Nanobody swaps against a Streptomyces DUF5133 protein

The target is a DUF5133 domain-containing protein from Streptomyces, possibly just one domain of it.

Target sequence: MLIPHPAILRGLVEEYEALMAHKGDGPDAGRRRELRVQDLAYTLCVSTGTREVEKALARARDLLTAAREPAGVA

Starting nanobody: QVQLQESGGGLVQAGGSLRLSCAASGSDISLGLVTWYRQAPGKQREWVATMNILGRTAYASSVEGRFTLSRDNAKNTVYLQMNSLKPEDTAVYYCNLEDLFGDYWGQGTQVTVSS

The two are predicted to dock like this:
């Protein structure tokens, strides 16, 4: 399983969590959101080698912690 | 550079049909979220329909049952089949692609539905 660059993985996690924290009201507002949530959950699962988004998020956070950038490399 | 080109707009009588195309270059249209929006003069841009990476679709309640999305990966193109058109469907229709790298828009195609 190829793990994406930390910046991409962080962006996936952040967008997923933002969408889950803010539910749209009304019939149209939530429909596009739900499709985006499905894509993010799928992409997170594939990127982390997991089958459930909750496990994908936990692994992504562990990978992001482990992937701290080294100082001073040009 | 990613570019989206809409086509298929035109003048049609109420009750008629049109098929809009959104052809992508510089990105794979199947690897992002594809959305159609429309904007009539003096109104805010309105969400019409979305297809996600998994191929699932959703439609605005004003068009559901009349409009259908499809995707042809070999042509790198998403289609919006618009049936039973009404004068209130008159607008410029815009294609939007959101992938891992960016958020891209076409220039729009005019749809005019006469009574």

The site is helical, with hydrophobic I8, L12, L35 and Y42, charged D28, R31, R32 and D39, and polar Q38 and T43. Numbering is sequential along each chain, with no antibody scheme. Every structure and every gain, loss or tie here is a computational estimate, not a measurement. Each step alters the nanobody and is compared with the current lead, initially the starting design.

Step 1 is R56N in CDR2, and predicted binding is about the same. Asparagine keeps arginine's hydrogen bond to the target's Q38, suggesting that this contact needs neither length nor positive charge. The lead keeps R56.

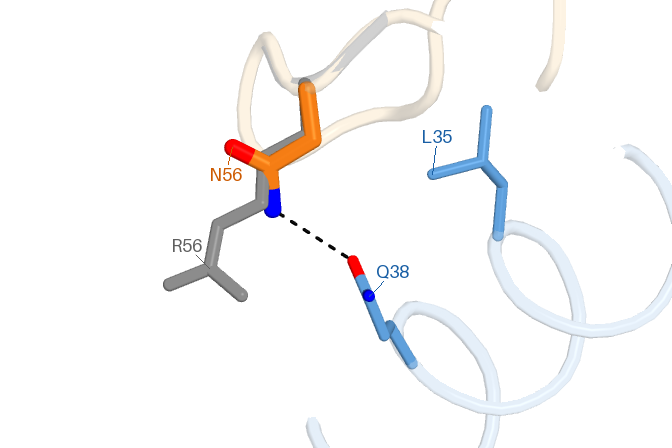
R56N near target L35 and Q38, with old side chains gray, new ones orange and target residues blue in all close-ups. Each close-up shows one of several predicted models, with close polar atoms joined by dashes; the text counts only contacts that most of the models share.

Step 2, L100Y in CDR3, is computed to be neutral. Leucine rests against target L12, and tyrosine also reaches I8 and T43. The ring fits, but its wider reach brings no evident benefit, so L100 stays.

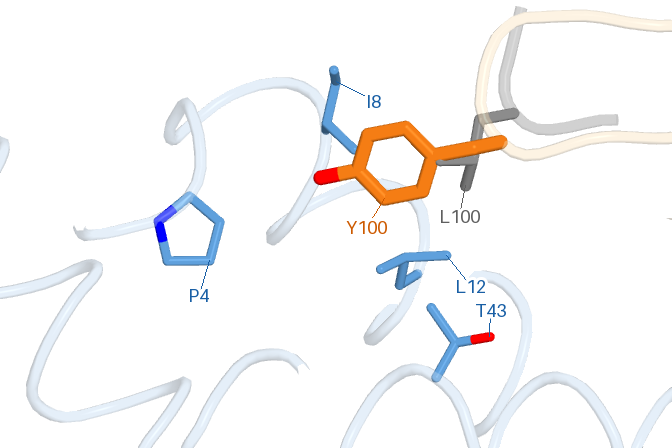
L100Y beside target P4, I8, L12 and T43.

With N52Y in CDR2, step 3, predicted affinity falls sharply. Asparagine lies against target L35 and D39 and hydrogen-bonds to Q38, D39 and the L35 backbone. The variant cannot be placed reliably, probably because a ring is too big for this close polar fit. N52 stays.

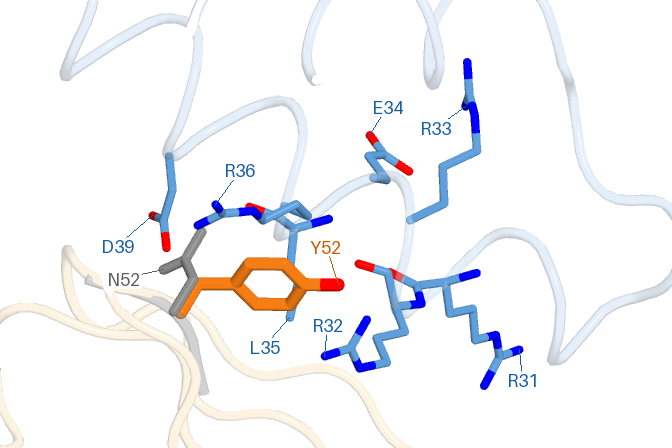
N52Y laid onto the lead's pose, near target R32, L35, R36 and D39.

Step 4 combines L33R/N52G/R56D, and computed binding hardly moves. In CDR1, R33 forms a salt bridge with target D39 but sits near the like-charged R36. G52 gives up asparagine's hydrogen bonds, while D56 still bonds to Q38. Gains and losses may cancel, and the lead is unchanged.

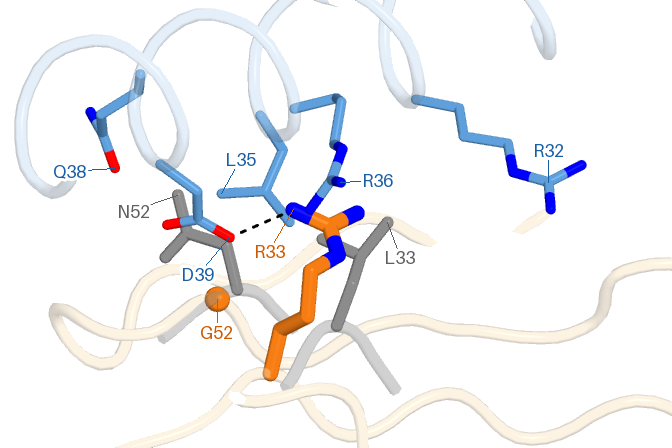
L33R and N52G near target L35, R36, Q38 and D39.

In step 5, L33A makes predicted binding stronger. Leucine lay against target L35 and R36, whereas alanine only grazes D39. Nanobody L54 gains contact with Q38, although T35 and T50 lose touch with target R32, and W47 with R31. The contacts do not readily explain the gain; perhaps a smaller side chain lets CDR2 settle better. This becomes the current lead.

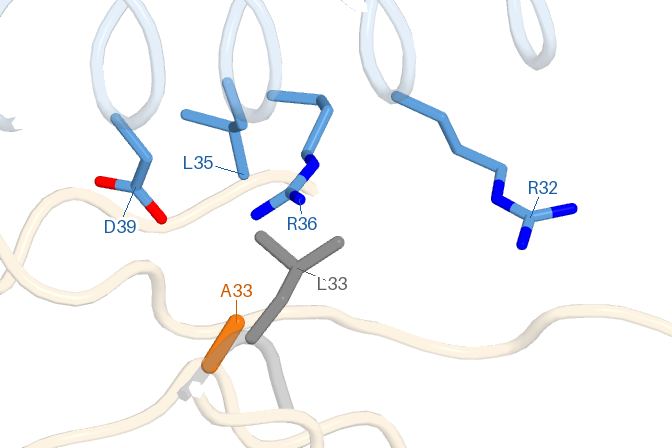
L33A near target R32, L35, R36 and D39.

Step 6, A58Y/Y59W/E98W, is predicted to destabilize the complex severely. In the lead, A58 nestles against target R31 and L35, the Y59 backbone bonds to R31, and CDR3's E98 lies near the like-charged E15. The variant has no dependable pose. Crowding at 58 is plausible, but no single swap can be blamed, and all are dropped.

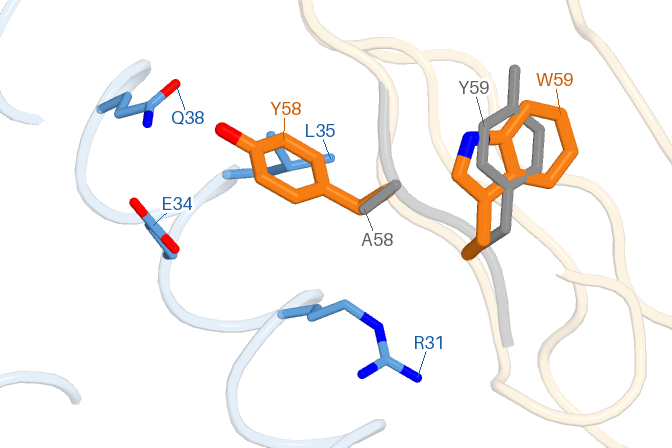
A58Y and Y59W laid onto the lead's pose, near target R31, E34, L35 and Q38.

Computed binding goes up in step 7, T57V/Y59E/D103S. In CDR2, position 57 still just brushes target L35, and 59 keeps its backbone bond to R31. CDR3 position 103 makes no lasting contact either way. Framework S61 gains a hydrogen bond to target D28. Glutamate might suit the nearby arginines, but no new salt bridge appears and the credit cannot be divided. All three swaps enter the current lead.

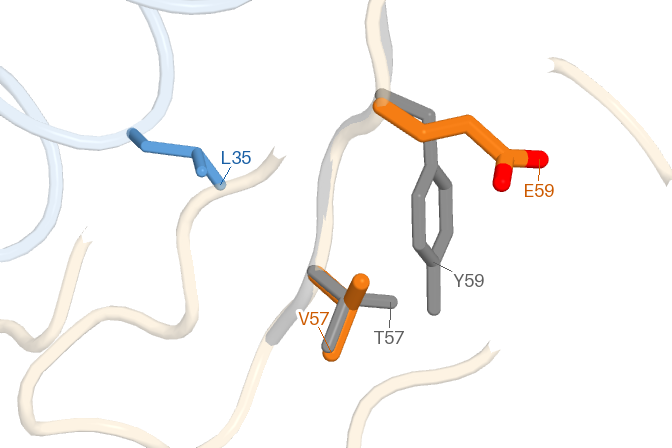
T57V and Y59E, shown with target L35.

Step 8 is R56T, which leaves predicted affinity about level. Threonine leans on target L35 instead of Q38, yet preserves the hydrogen bond to Q38. Again a short polar residue seems sufficient. R56 is retained.

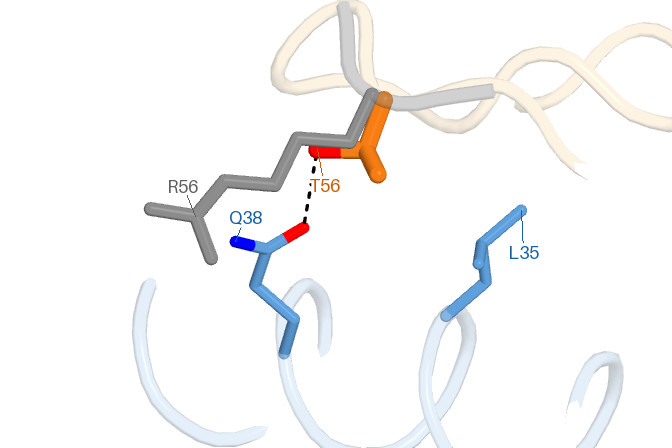
R56T beside target L35 and Q38.

Step 9, V57T/L100F/S103D, is computed to be unfavorable. L100 contacts target I8 and L12 in the current lead, while F100 shifts to P4 and I8. The reversions at 57 and 103 leave their contacts unchanged. Either the shifted ring or the partial undoing of step 7 could be responsible, and the lead stands.

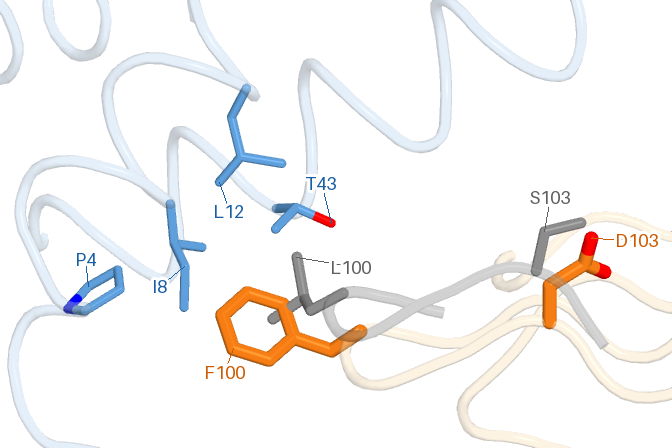
L100F and S103D, shown with target P4, I8, L12 and T43.

Predicted binding is weaker with L100G, step 10. Glycine has no side chain to cover target I8 and L12, and steady contact disappears. This lone swap suggests that burying the hydrophobic patch matters, though added loop flexibility may also cost something. L100 stays.

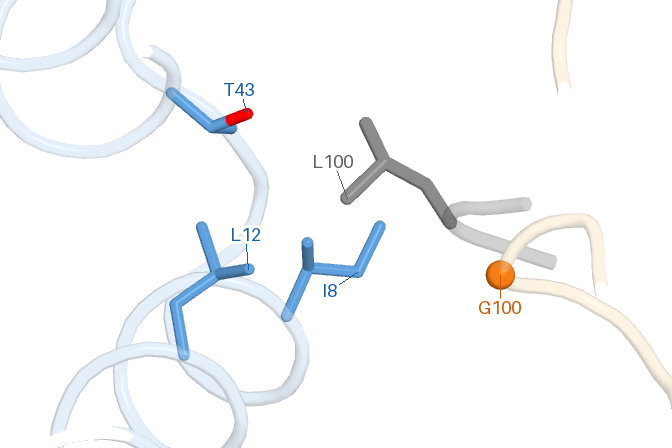
L100G near target I8, L12 and T43.

For step 11, A33L/I53V/R56F, computed binding goes down steeply. The restored L33 only skims target R36 and D39, and V53 keeps isoleucine's packing and backbone bond with D39. F56 cannot hydrogen-bond to Q38 and makes only glancing contact. That lost bond and the reversal of step 5 are both likely contributors. Nothing is kept.

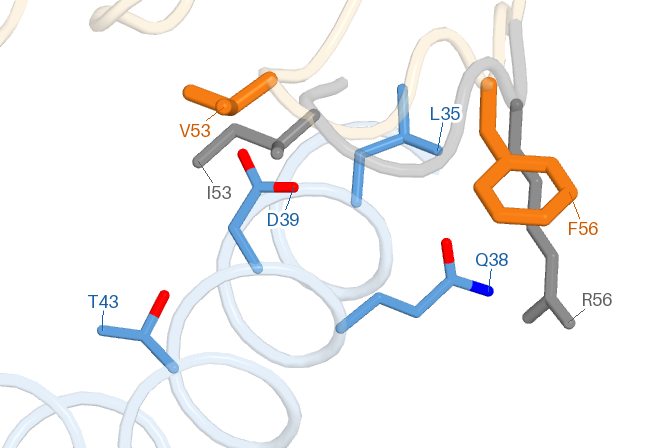
I53V and R56F near target L35, Q38, D39 and T43.

Step 12 tries L100I, with little change in predicted binding. Isoleucine holds on to target I8 but leaves L12, so some hydrophobic cover here appears to be enough, whatever its exact shape. The lead keeps leucine.

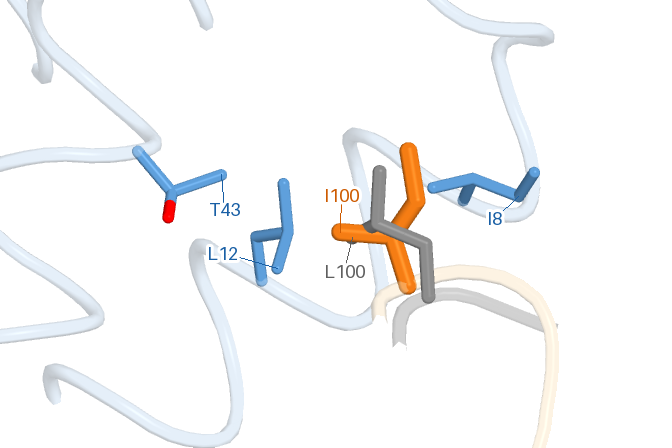
L100I beside target I8, L12 and T43.

Step 13, T50W/I53H/R56Q in CDR2, is computed to be highly unfavorable. The lead's T50 rests on target L35, I53 on D39 and R56 on Q38, but the variant finds no trustworthy placement. Since other polar residues are tolerated at 56, the rings at 50 and 53 are the likelier cause. The swaps are discarded.

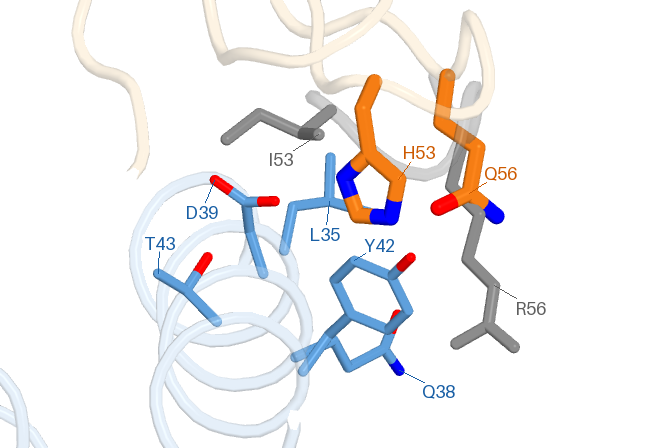
I53H and R56Q laid onto the lead's pose, near target L35, Q38, D39 and Y42.

Predicted affinity falls in step 14, N52G/V57T/L100Y. G52 loses the hydrogen bonds to target L35, Q38 and D39, T57 still grazes L35, and Y100 covers I8, L12 and T43. L100Y alone was neutral earlier, which points toward 52 or 57, though N52G was tolerated among different swaps in step 4. The lead holds.

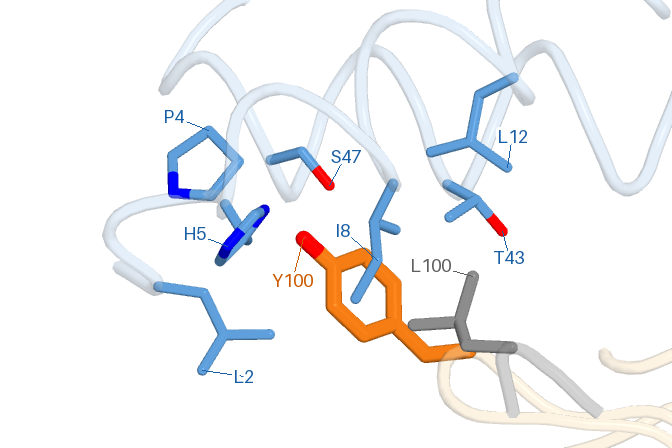
L100Y near target P4, I8, L12 and T43.

Step 15, L54N/A58V/E59D, is predicted to destabilize the complex greatly. In the lead, L54 lies across target Q38 and Y42, while positions 58 and 59 meet R31. No convincing pose emerges for the variant. Losing leucine's hydrophobic contact with Y42 may matter, but the swaps are not separated, and none is adopted.

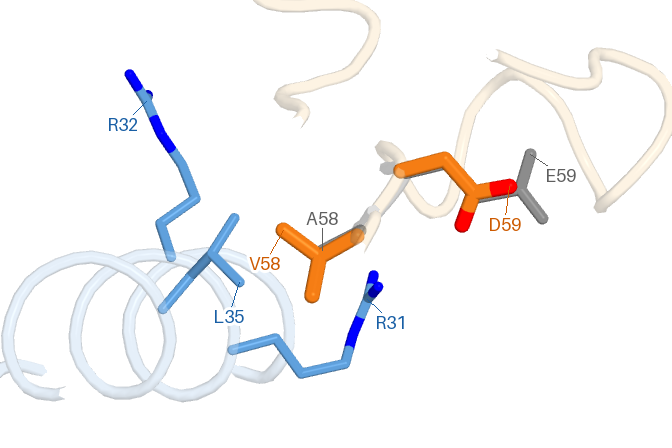
A58V and E59D laid onto the lead's pose, near target R31, R32 and L35.

With T50V/V57I/A58V, step 16, predicted binding is weaker. V50 sits more loosely on target L35 than threonine did, I57 remains peripheral, and V58 keeps contact with R31 and L35. Nanobody R56 moves its packing from Q38 to L35. Extra bulk at 58 may nudge the loop, though the cause is not isolated. These swaps are dropped too.

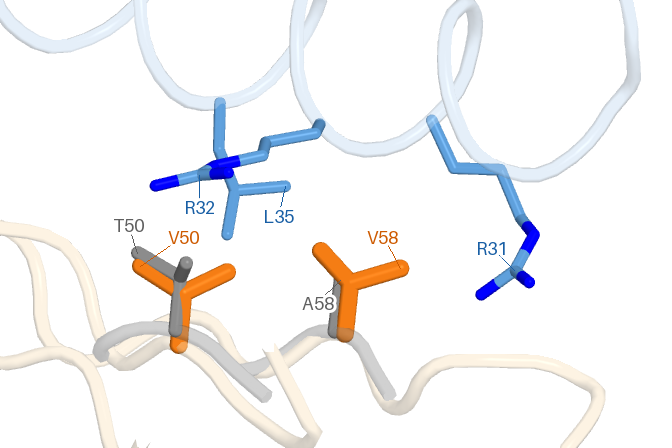
T50V and A58V near target R31, R32 and L35.

The best design overall comes from step 7 and carries L33A/T57V/Y59E/D103S. Its predicted binding is much stronger than the starting design's, and its modelled interface is moderately confident.

Final nanobody: QVQLQESGGGLVQAGGSLRLSCAASGSDISLGAVTWYRQAPGKQREWVATMNILGRVAEASSVEGRFTLSRDNAKNTVYLQMNSLKPEDTAVYYCNLEDLFGSYWGQGTQVTVSS

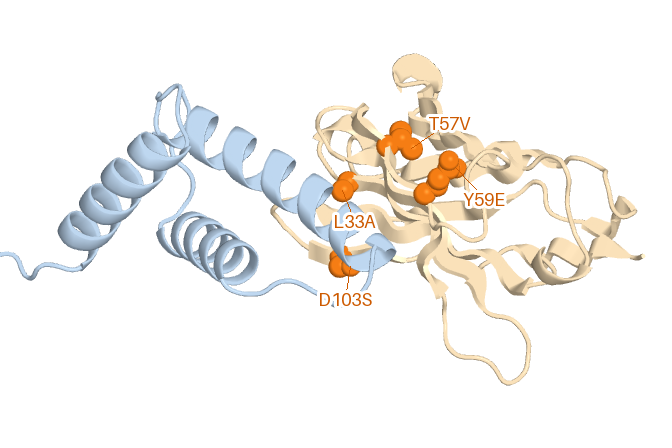
The final complex, with the target pale blue, the nanobody pale orange and side chains that differ from the start as orange spheres.

Against this target, the predictions favor a compact CDR2 fitted around L35, Q38 and D39. Nanobody N52 supplies hydrogen bonds, I53 and L54 add packing and backbone bonds to D39, and L54 reaches Y42. Position 56 suits a polar partner for Q38, whether arginine, asparagine or threonine. Small T50 and A58 flank target L35, and alanine is preferred to leucine at 33. Framework Y37, W47, S61 and E64 engage the target's charged D28, R31 and R32, with E64 forming a salt bridge to R31. Position 100 needs a hydrophobic side chain over target I8 or L12, such as leucine, isoleucine or tyrosine. V57, E59 and S103 are supported as a group.

The clearest things to avoid, by these predictions, are tyrosine at 52 and glycine at 100. Rings at 50, 53 or 56, anything larger than alanine at 58, and a polar residue at 54 also look risky, though each appears only alongside other swaps.